Editing a nanobody against an ArnR1-like winged helix-turn-helix protein

The target is an ArnR1-like winged helix-turn-helix domain-containing protein from unclassified Nitrososphaerota.

Target sequence: MLEGKLGALEIFESILVNLSGGPVRRTHLTHKANLDSRLATKHIGTLIELGLVTKLAREGSYFIATGKGRDFLEQYYELVKLVNSNRTVIID

Starting nanobody, numbered sequentially along the chain: QVQLQESGGGLVQAGGSLRLSCAASGSDISKGPTTWYRQAPGKQREWVATMISEEDILYASSVEGRFTLSRDNAKNTVYLQMNSLKPEDTAVYYCNLMDDDDVYWGQGTQVTVSS

Computed backbone of the complex, before any changes:
């Protein structure tokens, strides 16, 4: 259960990091994030609903990560650090 | 008819500053995102900065900390303050305005930074 939730968050990270460097076309984004078109549509839509990504034109040609999306990335990386530190203990 | 006019470009020595202006007519600059791009000769157009809103402004890593984007709604104008300029900032700078389904571009203003 938790691992599946982290999997979805990893997809969010992949999309957000590629949108933090300026506006990106949908097709270019799906390639960069290594997603098929259906996964990209689903997760970009969720990220827009959450306010982490915004469309820069109504036709949906370009996307960019919002300031909130960049904040999400920072928190995600802090979460990853926390989990990885506990992972060393668990492995033993 | 929507028109964007960039101005404020010119020749400046490295380390210097310029302020670019993007004045809009025929549309309200505050109604949508505004973006600056730049294009050096023989290179692809490069994203510089986007104002999604006055509270949500994003910069390319190559200019962050040196460039500041701002807006004067009364003058219907967006400004790009460029400090600590480097020769690699030499380019034609373009602004655009995204308004629903339309993207409007200016003609560009030349910035040349000498070493």
């Amino acid at each position: 259960m938790l691992e599946g939730k982290l999997g979805a968050l990893e997809i969010f990270e992949s999309i957000l990091v590629n949108l933090s460097g300026g506006p990106v076309r949908r097709t270019h984004l799906t390639h960069k994030a290594n997603l098929d078109s259906r996964l990209a549509t689903k997760h970009i839509g969720t990220l827009i609903e959450l306010g982490l990504v915004t469309k820069l034109a109504r036709e949906g040609s370009y996307f960019i990560a919002t300031g909130k999306g960049r904040d999400f990335l920072e928190q995600y990386y802090e979460l990853v650090k926390l989990v990885n530190s506990n992972r060393t203990v668990i492995i033993d | 008819q929507v028109q964007l006019q960039e101005s404020g470009g010119g020749l400046v020595q490295a380390g210097g500053s310029l302020r670019l202006s993007c004045a809009a007519s025929g549309s309200d600059i505050s109604k949508g995102p505004t973006t600056w791009y730049r294009q050096a000769p023989g290179k692809q157009r490069e994203w510089v900065a986007t104002m999604i809103s006055e509270e949500d402004i994003l910069y390319a890593s190559s200019v962050e900390g040196r460039f500041t984007l701002s807006r004067d709604n009364a003058k219907n104008t967006v400004y790009l303050q460029m400090n600590s300029l480097k020769p690699e900032d030499t380019a034609v700078y373009y602004c655009n305005l995204m308004d629903d389904d339309d993207v409007y571009w200016g003609q560009g203003t030349q910035v040349t930074v000498s070493s």

Every structure and outcome here is computed rather than measured, with each effect drawn from a comparison of predicted interfaces.

Is D100N predicted to make this nanobody a weaker binder?

Result: No, predicted binding is about unchanged. Binder D100, in CDR3, has no stable contact with the target, and asparagine only brushes target A57 and R58. The negative charge seems to matter little here. The starting design remains the parent sequence, on which the next candidate is built.

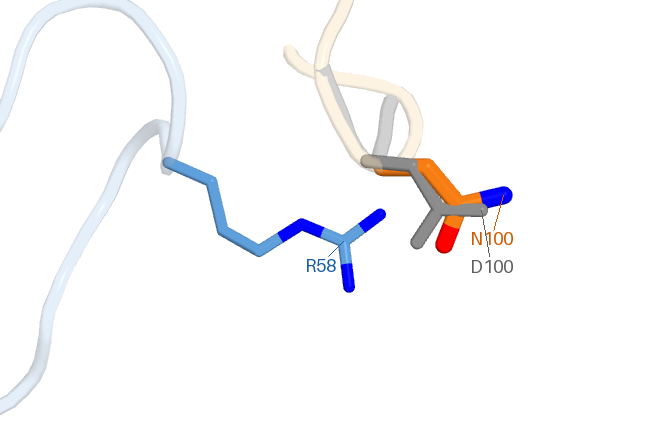
D100N near target R58, with the old side chain in gray, the new one in orange and the target in blue. The close-ups each come from a single predicted structure, whose polar contacts are dashed; the text follows the consensus of the predictions, so the two can differ.

What does L58F do to predicted binding?

Result: Nothing notable; it holds steady. In CDR2, binder L58 rests against target I64 and R70. With the larger phenylalanine, the nanobody adopts a different pose, and the ring meets target L56 and A57 instead. The exchange brings no clear advantage and is not kept.

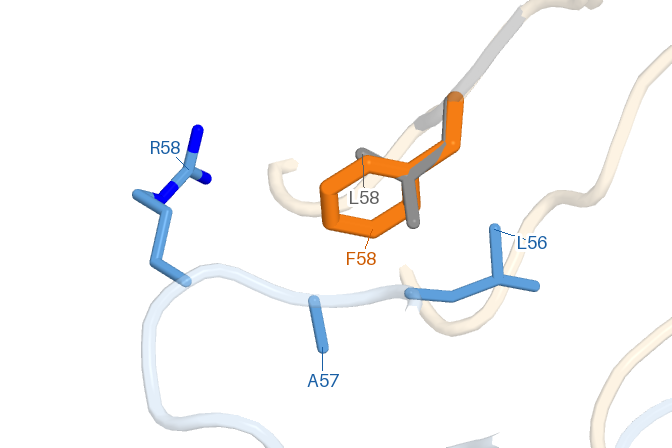
L58F with target L56, A57 and R58, the old binder laid onto the new pose.

If you tried M98I+D100G, what outcome for binding would you anticipate?

Result: A large predicted improvement. In CDR3, binder M98 lies against target L56, whereas the branched isoleucine meets target P23 and Y62. Binder position 100 goes from no stable contact to grazing target E59, G60 and Y62. The unedited binder D101 now reaches target R25 and hydrogen-bonds to the backbone and side chain of target S61. Glycine's flexibility may let the loop settle, but neither edit can be credited alone. This candidate becomes the parent sequence.

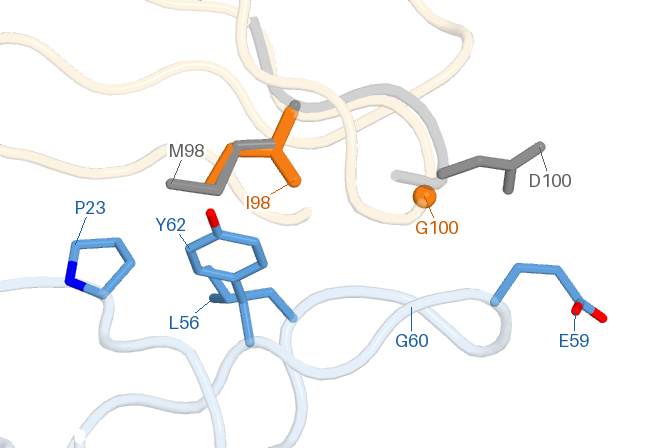
M98I+D100G with target P23, L56, E59, G60 and Y62, the old binder laid onto the new pose.

Would the G100S candidate be preferred over the parent sequence for engaging the target?

Result: No, the parent sequence is predicted to bind better. Binder G100 lightly touches target E59, G60 and Y62, while serine skims target R58 and E59. This part of CDR3 may need a backbone shape or close approach that is easier without a side chain. Glycine stays.

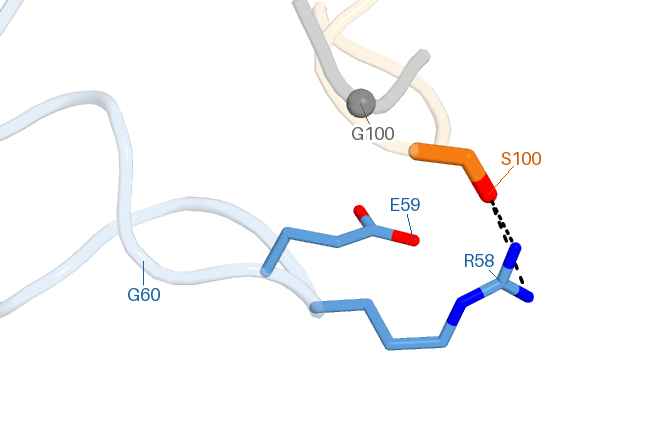
G100S beside target R58, E59 and G60.

Does D101Y+V103F strengthen binding to the target?

Result: No, predicted binding gets far weaker. In CDR3, binder D101 forms a salt bridge with target R25 and hydrogen bonds with target S61, while binder V103 sits against target Y62. With both aromatic replacements, the nanobody cannot be placed reliably. Lost charge and added bulk are both plausible causes, and the pair is dropped.

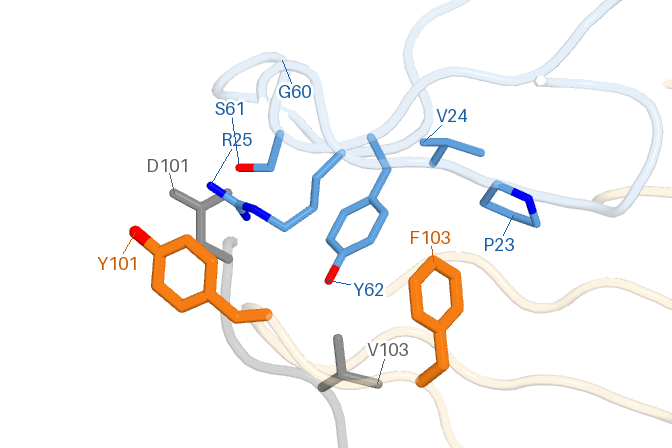
D101Y+V103F among target P23, R25, S61 and Y62.

Is predicted binding worse or better with D28S?

Result: Neither; it is essentially unchanged. Binder position 28, in CDR1, makes no lasting target contact as aspartate or serine, which probably explains why removing the charge matters so little. The parent sequence keeps D28.

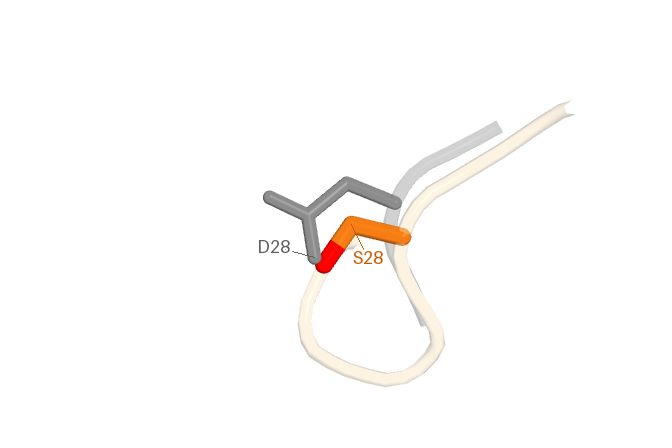
D28S, with no target residue close enough to be drawn.

Does T35V+Y59F make this nanobody a weaker binder?

Result: Yes, it is predicted to be weaker. In CDR1, binder V35 presses more fully against target P23 than threonine does. In CDR2, binder position 59 keeps its hydrogen bond to target R70, made through the binder's backbone. Binder E64 gains a salt bridge with that arginine, but binder W47 loses its contact with it. Each edit removes a hydroxyl, and either could be responsible. Neither is carried forward.

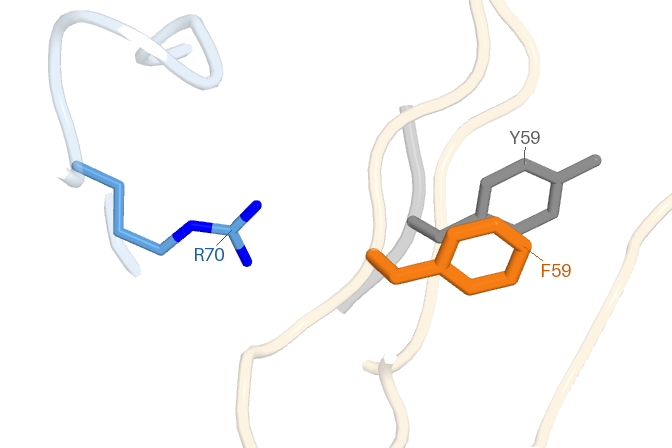
The Y59F edit beside target R70.

What does I52Y do to binding?

Result: It greatly weakens predicted binding. Binder I52, in CDR2, makes a hydrophobic contact with target L56, and the tyrosine candidate has no dependable modelled pose. A long aromatic side chain is probably too large for this spot. The parent sequence is unchanged.

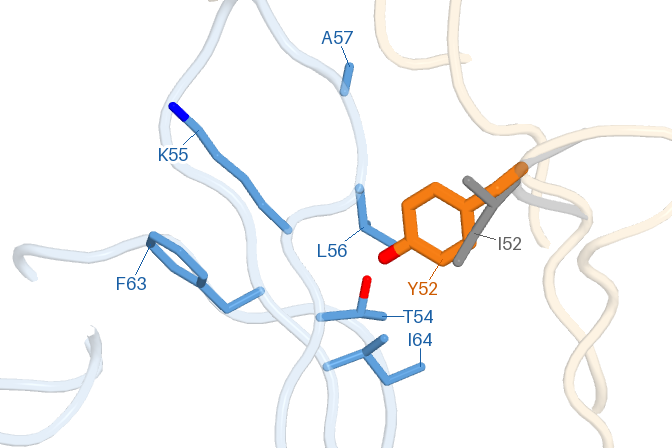
I52Y laid onto the earlier pose, near target T54, L56 and I64.

If you tried G100A+D101G, what would you expect for binding?

Result: A predicted decline. Alanine at binder position 100 loses glycine's light contacts with the target loop. Binder G101 hydrogen-bonds to target R25 through its backbone, but the aspartate's salt bridge and its bonds to target S61 are gone. Binder I98 also loses contact with target P23. CDR3 appears less well anchored, though the share of each edit is unknown. Both are discarded.

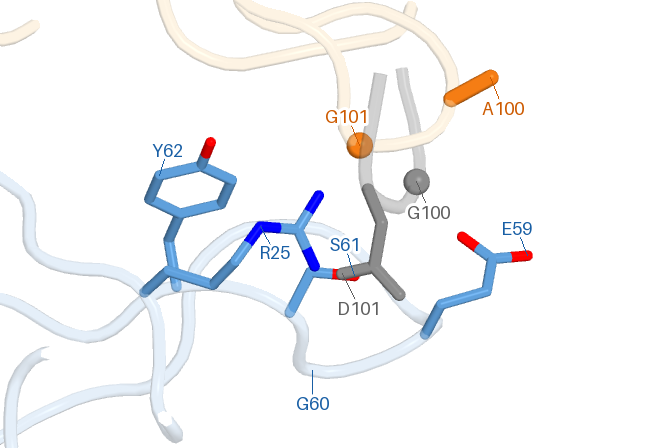
G100A+D101G with target R25, E59, G60, S61 and Y62.

Would the D101W candidate be preferred over the parent sequence?

Result: No, the parent sequence is predicted to bind far better. Tryptophan cannot reproduce the charge pairing of binder D101 with target R25, and it removes the carboxylate that bonds to target S61. No trustworthy pose emerges. Since the candidate carrying glycine here still docks, bulk probably adds to the cost of losing aspartate. D101 stays.

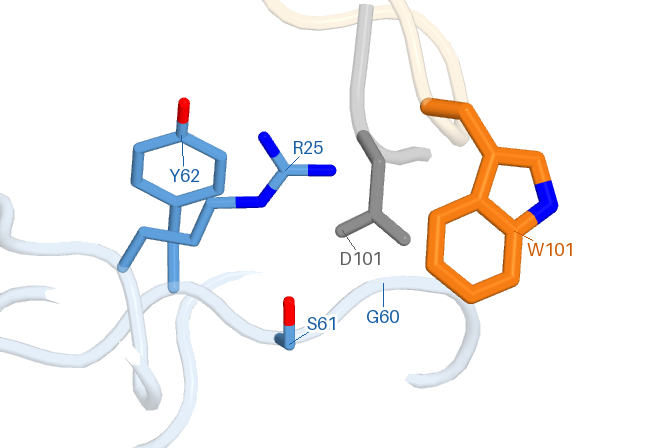
D101W laid onto the earlier pose, with target R25, G60, S61 and Y62.

Does T35Y strengthen the nanobody's binding?

Result: No, predicted binding gets much weaker. Binder T35 only grazes target P23, yet with tyrosine the nanobody's placement becomes uncertain. A light contact need not mean spare room, and the ring may crowd the target or neighboring binder residues. The edit is dropped.

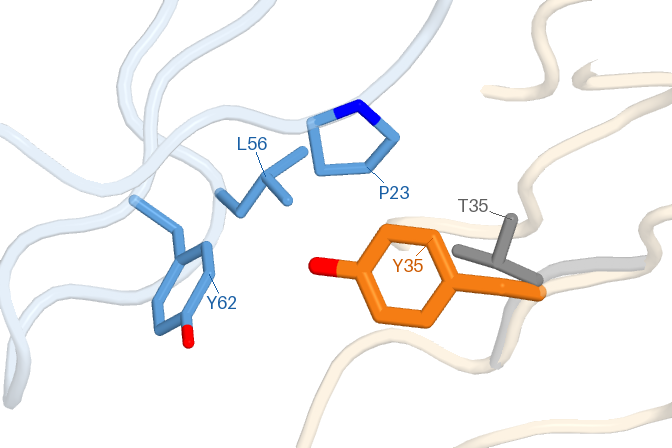
T35Y laid onto the earlier pose, with target P23, L56 and Y62.

Is binding to the target worse or better with T50S?

Result: Far worse, by prediction. Binder T50, in CDR2, lightly touches target P23, L56 and I64. Serine keeps the hydroxyl and lacks only a methyl group, yet the candidate has no reliable pose. Such faint contacts do not explain so large an effect, although threonine's branching may support the local shape. T50 is retained.

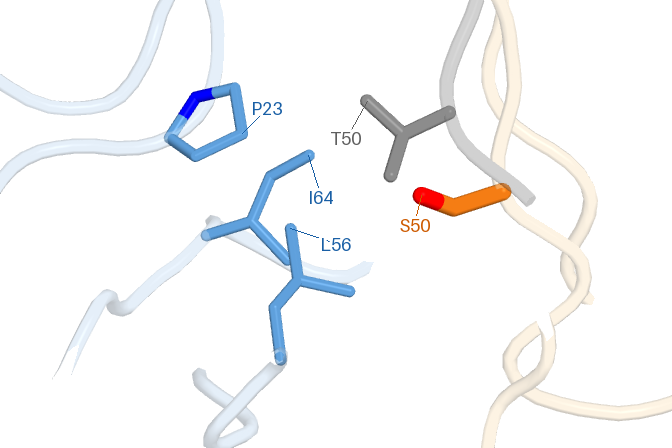
T50S among target P23, L56 and I64.

Does V103W make this nanobody a weaker binder?

Result: Yes, much weaker in the prediction. Both valine and tryptophan at binder position 103 lie against target Y62, but with tryptophan, binder D101 loses its packing and salt bridge with target R25. The larger ring seems to keep its own contact at the expense of the surrounding CDR3 arrangement. Valine stays.

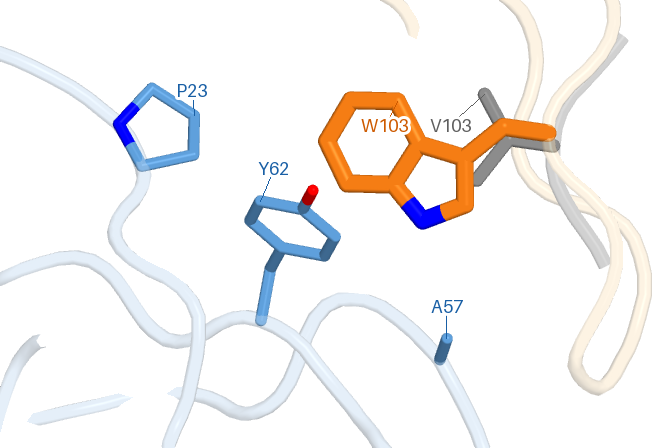
V103W with target P23, A57 and Y62, the old binder laid onto the new pose.

What does I52P do to binding?

Result: It strengthens predicted binding. Proline keeps isoleucine's contact with target L56, and the gains appear nearby in CDR2. Binder T50 now rests against target L56, while binder S53 forms a backbone-to-backbone hydrogen bond with that leucine and contacts target A57. Unlike the bulky tyrosine, compact proline may hold the loop in a shape that fits. This candidate becomes the parent sequence.

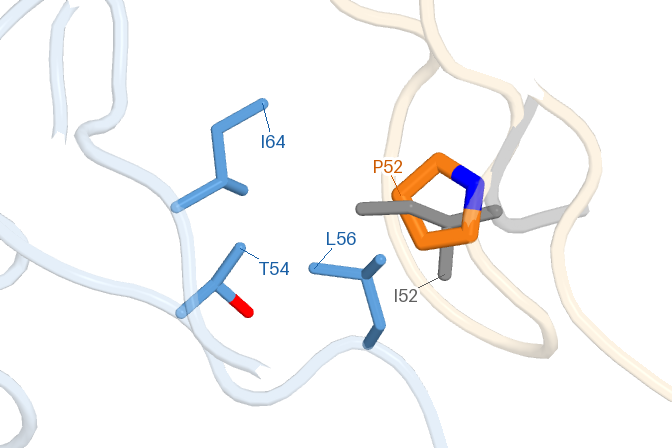
I52P beside target T54, L56 and I64.

If you tried G32R, what outcome for binding would you anticipate?

Result: A predicted improvement. Neither glycine nor arginine at binder position 32, in CDR1, holds a stable target contact, so direct contacts do not explain the gain. Binder S53 adds a hydrogen bond to the backbone of target L56, which suggests an indirect effect on CDR2. G32R joins the parent sequence.

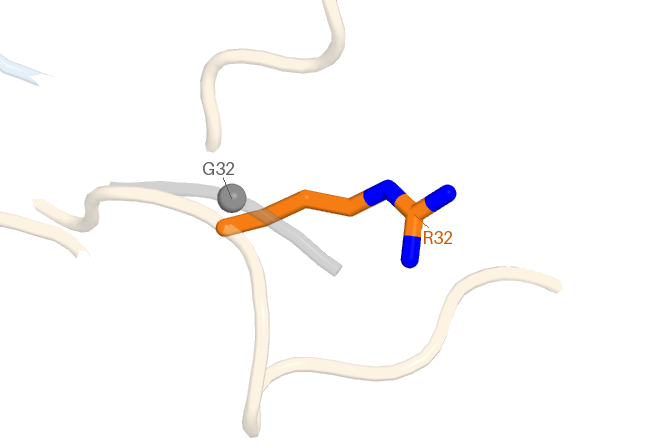
G32R, with no target residue near enough to be drawn.

Would the T50W+L58Y candidate be preferred over the parent sequence for engaging the target?

Result: No, the parent sequence is expected to bind far better. Binder T50 nestles against target L56 and I64, and binder L58 against target I64 and T66. With large aromatics at both CDR2 positions, no convincing pose is found. Crowding around target I64 is a reasonable inference, but neither edit is isolated, and neither is kept.

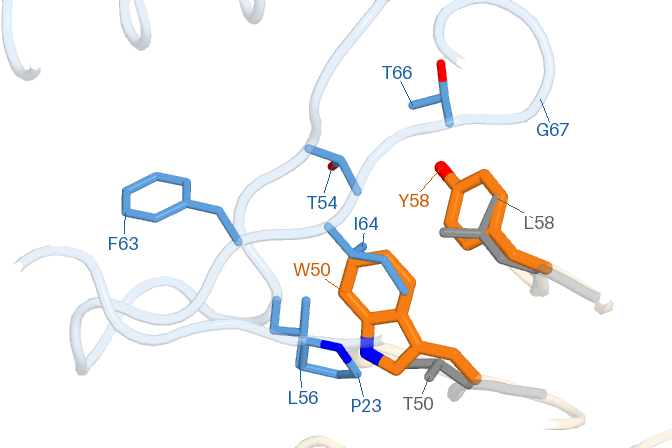
T50W+L58Y laid onto the earlier pose, near target P23, L56, I64 and T66.

Does E55L+Y59R strengthen binding to the target?

Result: No, predicted binding falls sharply. In CDR2, binder E55 skims target T54 and K55, while leucine sits more firmly on T54. Binder position 59 keeps its backbone hydrogen bond to target R70. However, target L56 loses its packing with binder T50 and the side-chain hydrogen bond from binder S53. Removing a negative charge near target K55 and adding a positive one near target R70 may unsettle the loop. The pair is dropped.

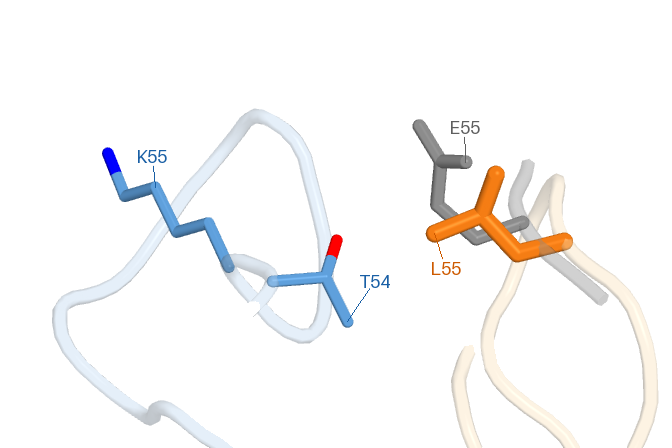
The E55L edit beside target T54 and K55.

Is predicted binding worse or better with L58N?

Result: Worse. Binder L58 contacts target I64 and T66, whereas asparagine keeps only I64. Binder T50 shifts from target L56 to P23, and binder V103 loses target Y62. Together with the tolerance of phenylalanine in the starting design, albeit in another pose, this suggests that the position prefers a hydrophobic side chain. Leucine stays.

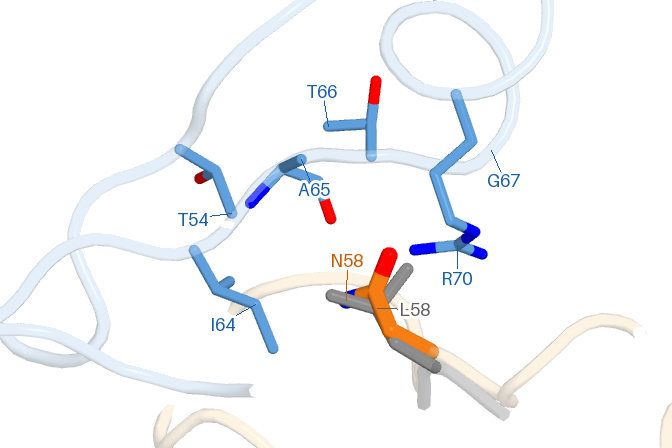
L58N with target T54, I64, T66 and R70.

The best design overall carries G32R+I52P+M98I+D100G. It is predicted to bind far better than the starting nanobody, and its interface is modelled with confidence.

Final sequence: QVQLQESGGGLVQAGGSLRLSCAASGSDISKRPTTWYRQAPGKQREWVATMPSEEDILYASSVEGRFTLSRDNAKNTVYLQMNSLKPEDTAVYYCNLIDGDDVYWGQGTQVTVSS

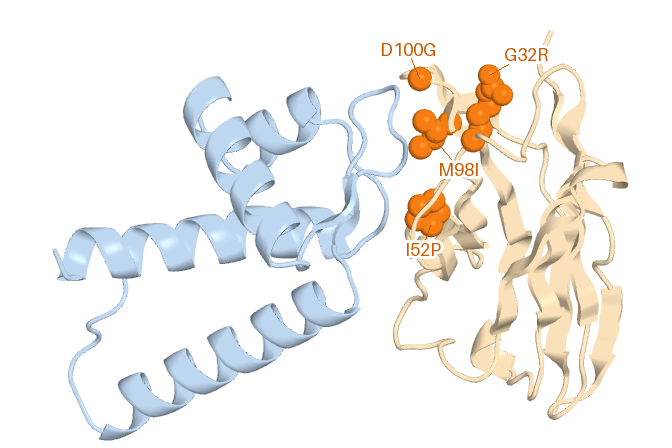
The whole final complex, with the target in pale blue, the binder in pale orange and the side chains that differ from the start as orange spheres.

The predictions favor a binder that fits the target's loops around P23 and L56 to Y62, along with the strand residue I64. In CDR3, they favor aspartate at binder position 101 to pair with target R25 and hydrogen-bond to target S61. Beside it belong a flexible glycine at 100 and the modest hydrophobic side chains of I98 and V103, which meet target Y62.

In CDR2, they favor binder T50, P52 and S53 gathered around target L56, combining compact packing with hydrogen bonds to its backbone. Hydrophobic binder L58 covers target I64 and T66, and the backbone of binder Y59 bonds to target R70. Framework W47, against target G21, G22, I64 and R70, and CDR1 P33, against target L56 and A57, also carry the interface, though no candidate varies them. Elsewhere in CDR1, the predictions favor keeping the small T35 by target P23 and placing arginine at 32, whose benefit appears indirect.

They disfavor new large aromatics within this fitted interface, whether alone at binder positions 35, 52, 101 and 103 or together at 50 and 58. They also disfavor serine at 50 or 100, asparagine at 58, and combinations that gain a local contact while giving up existing ones around target L56 or R70.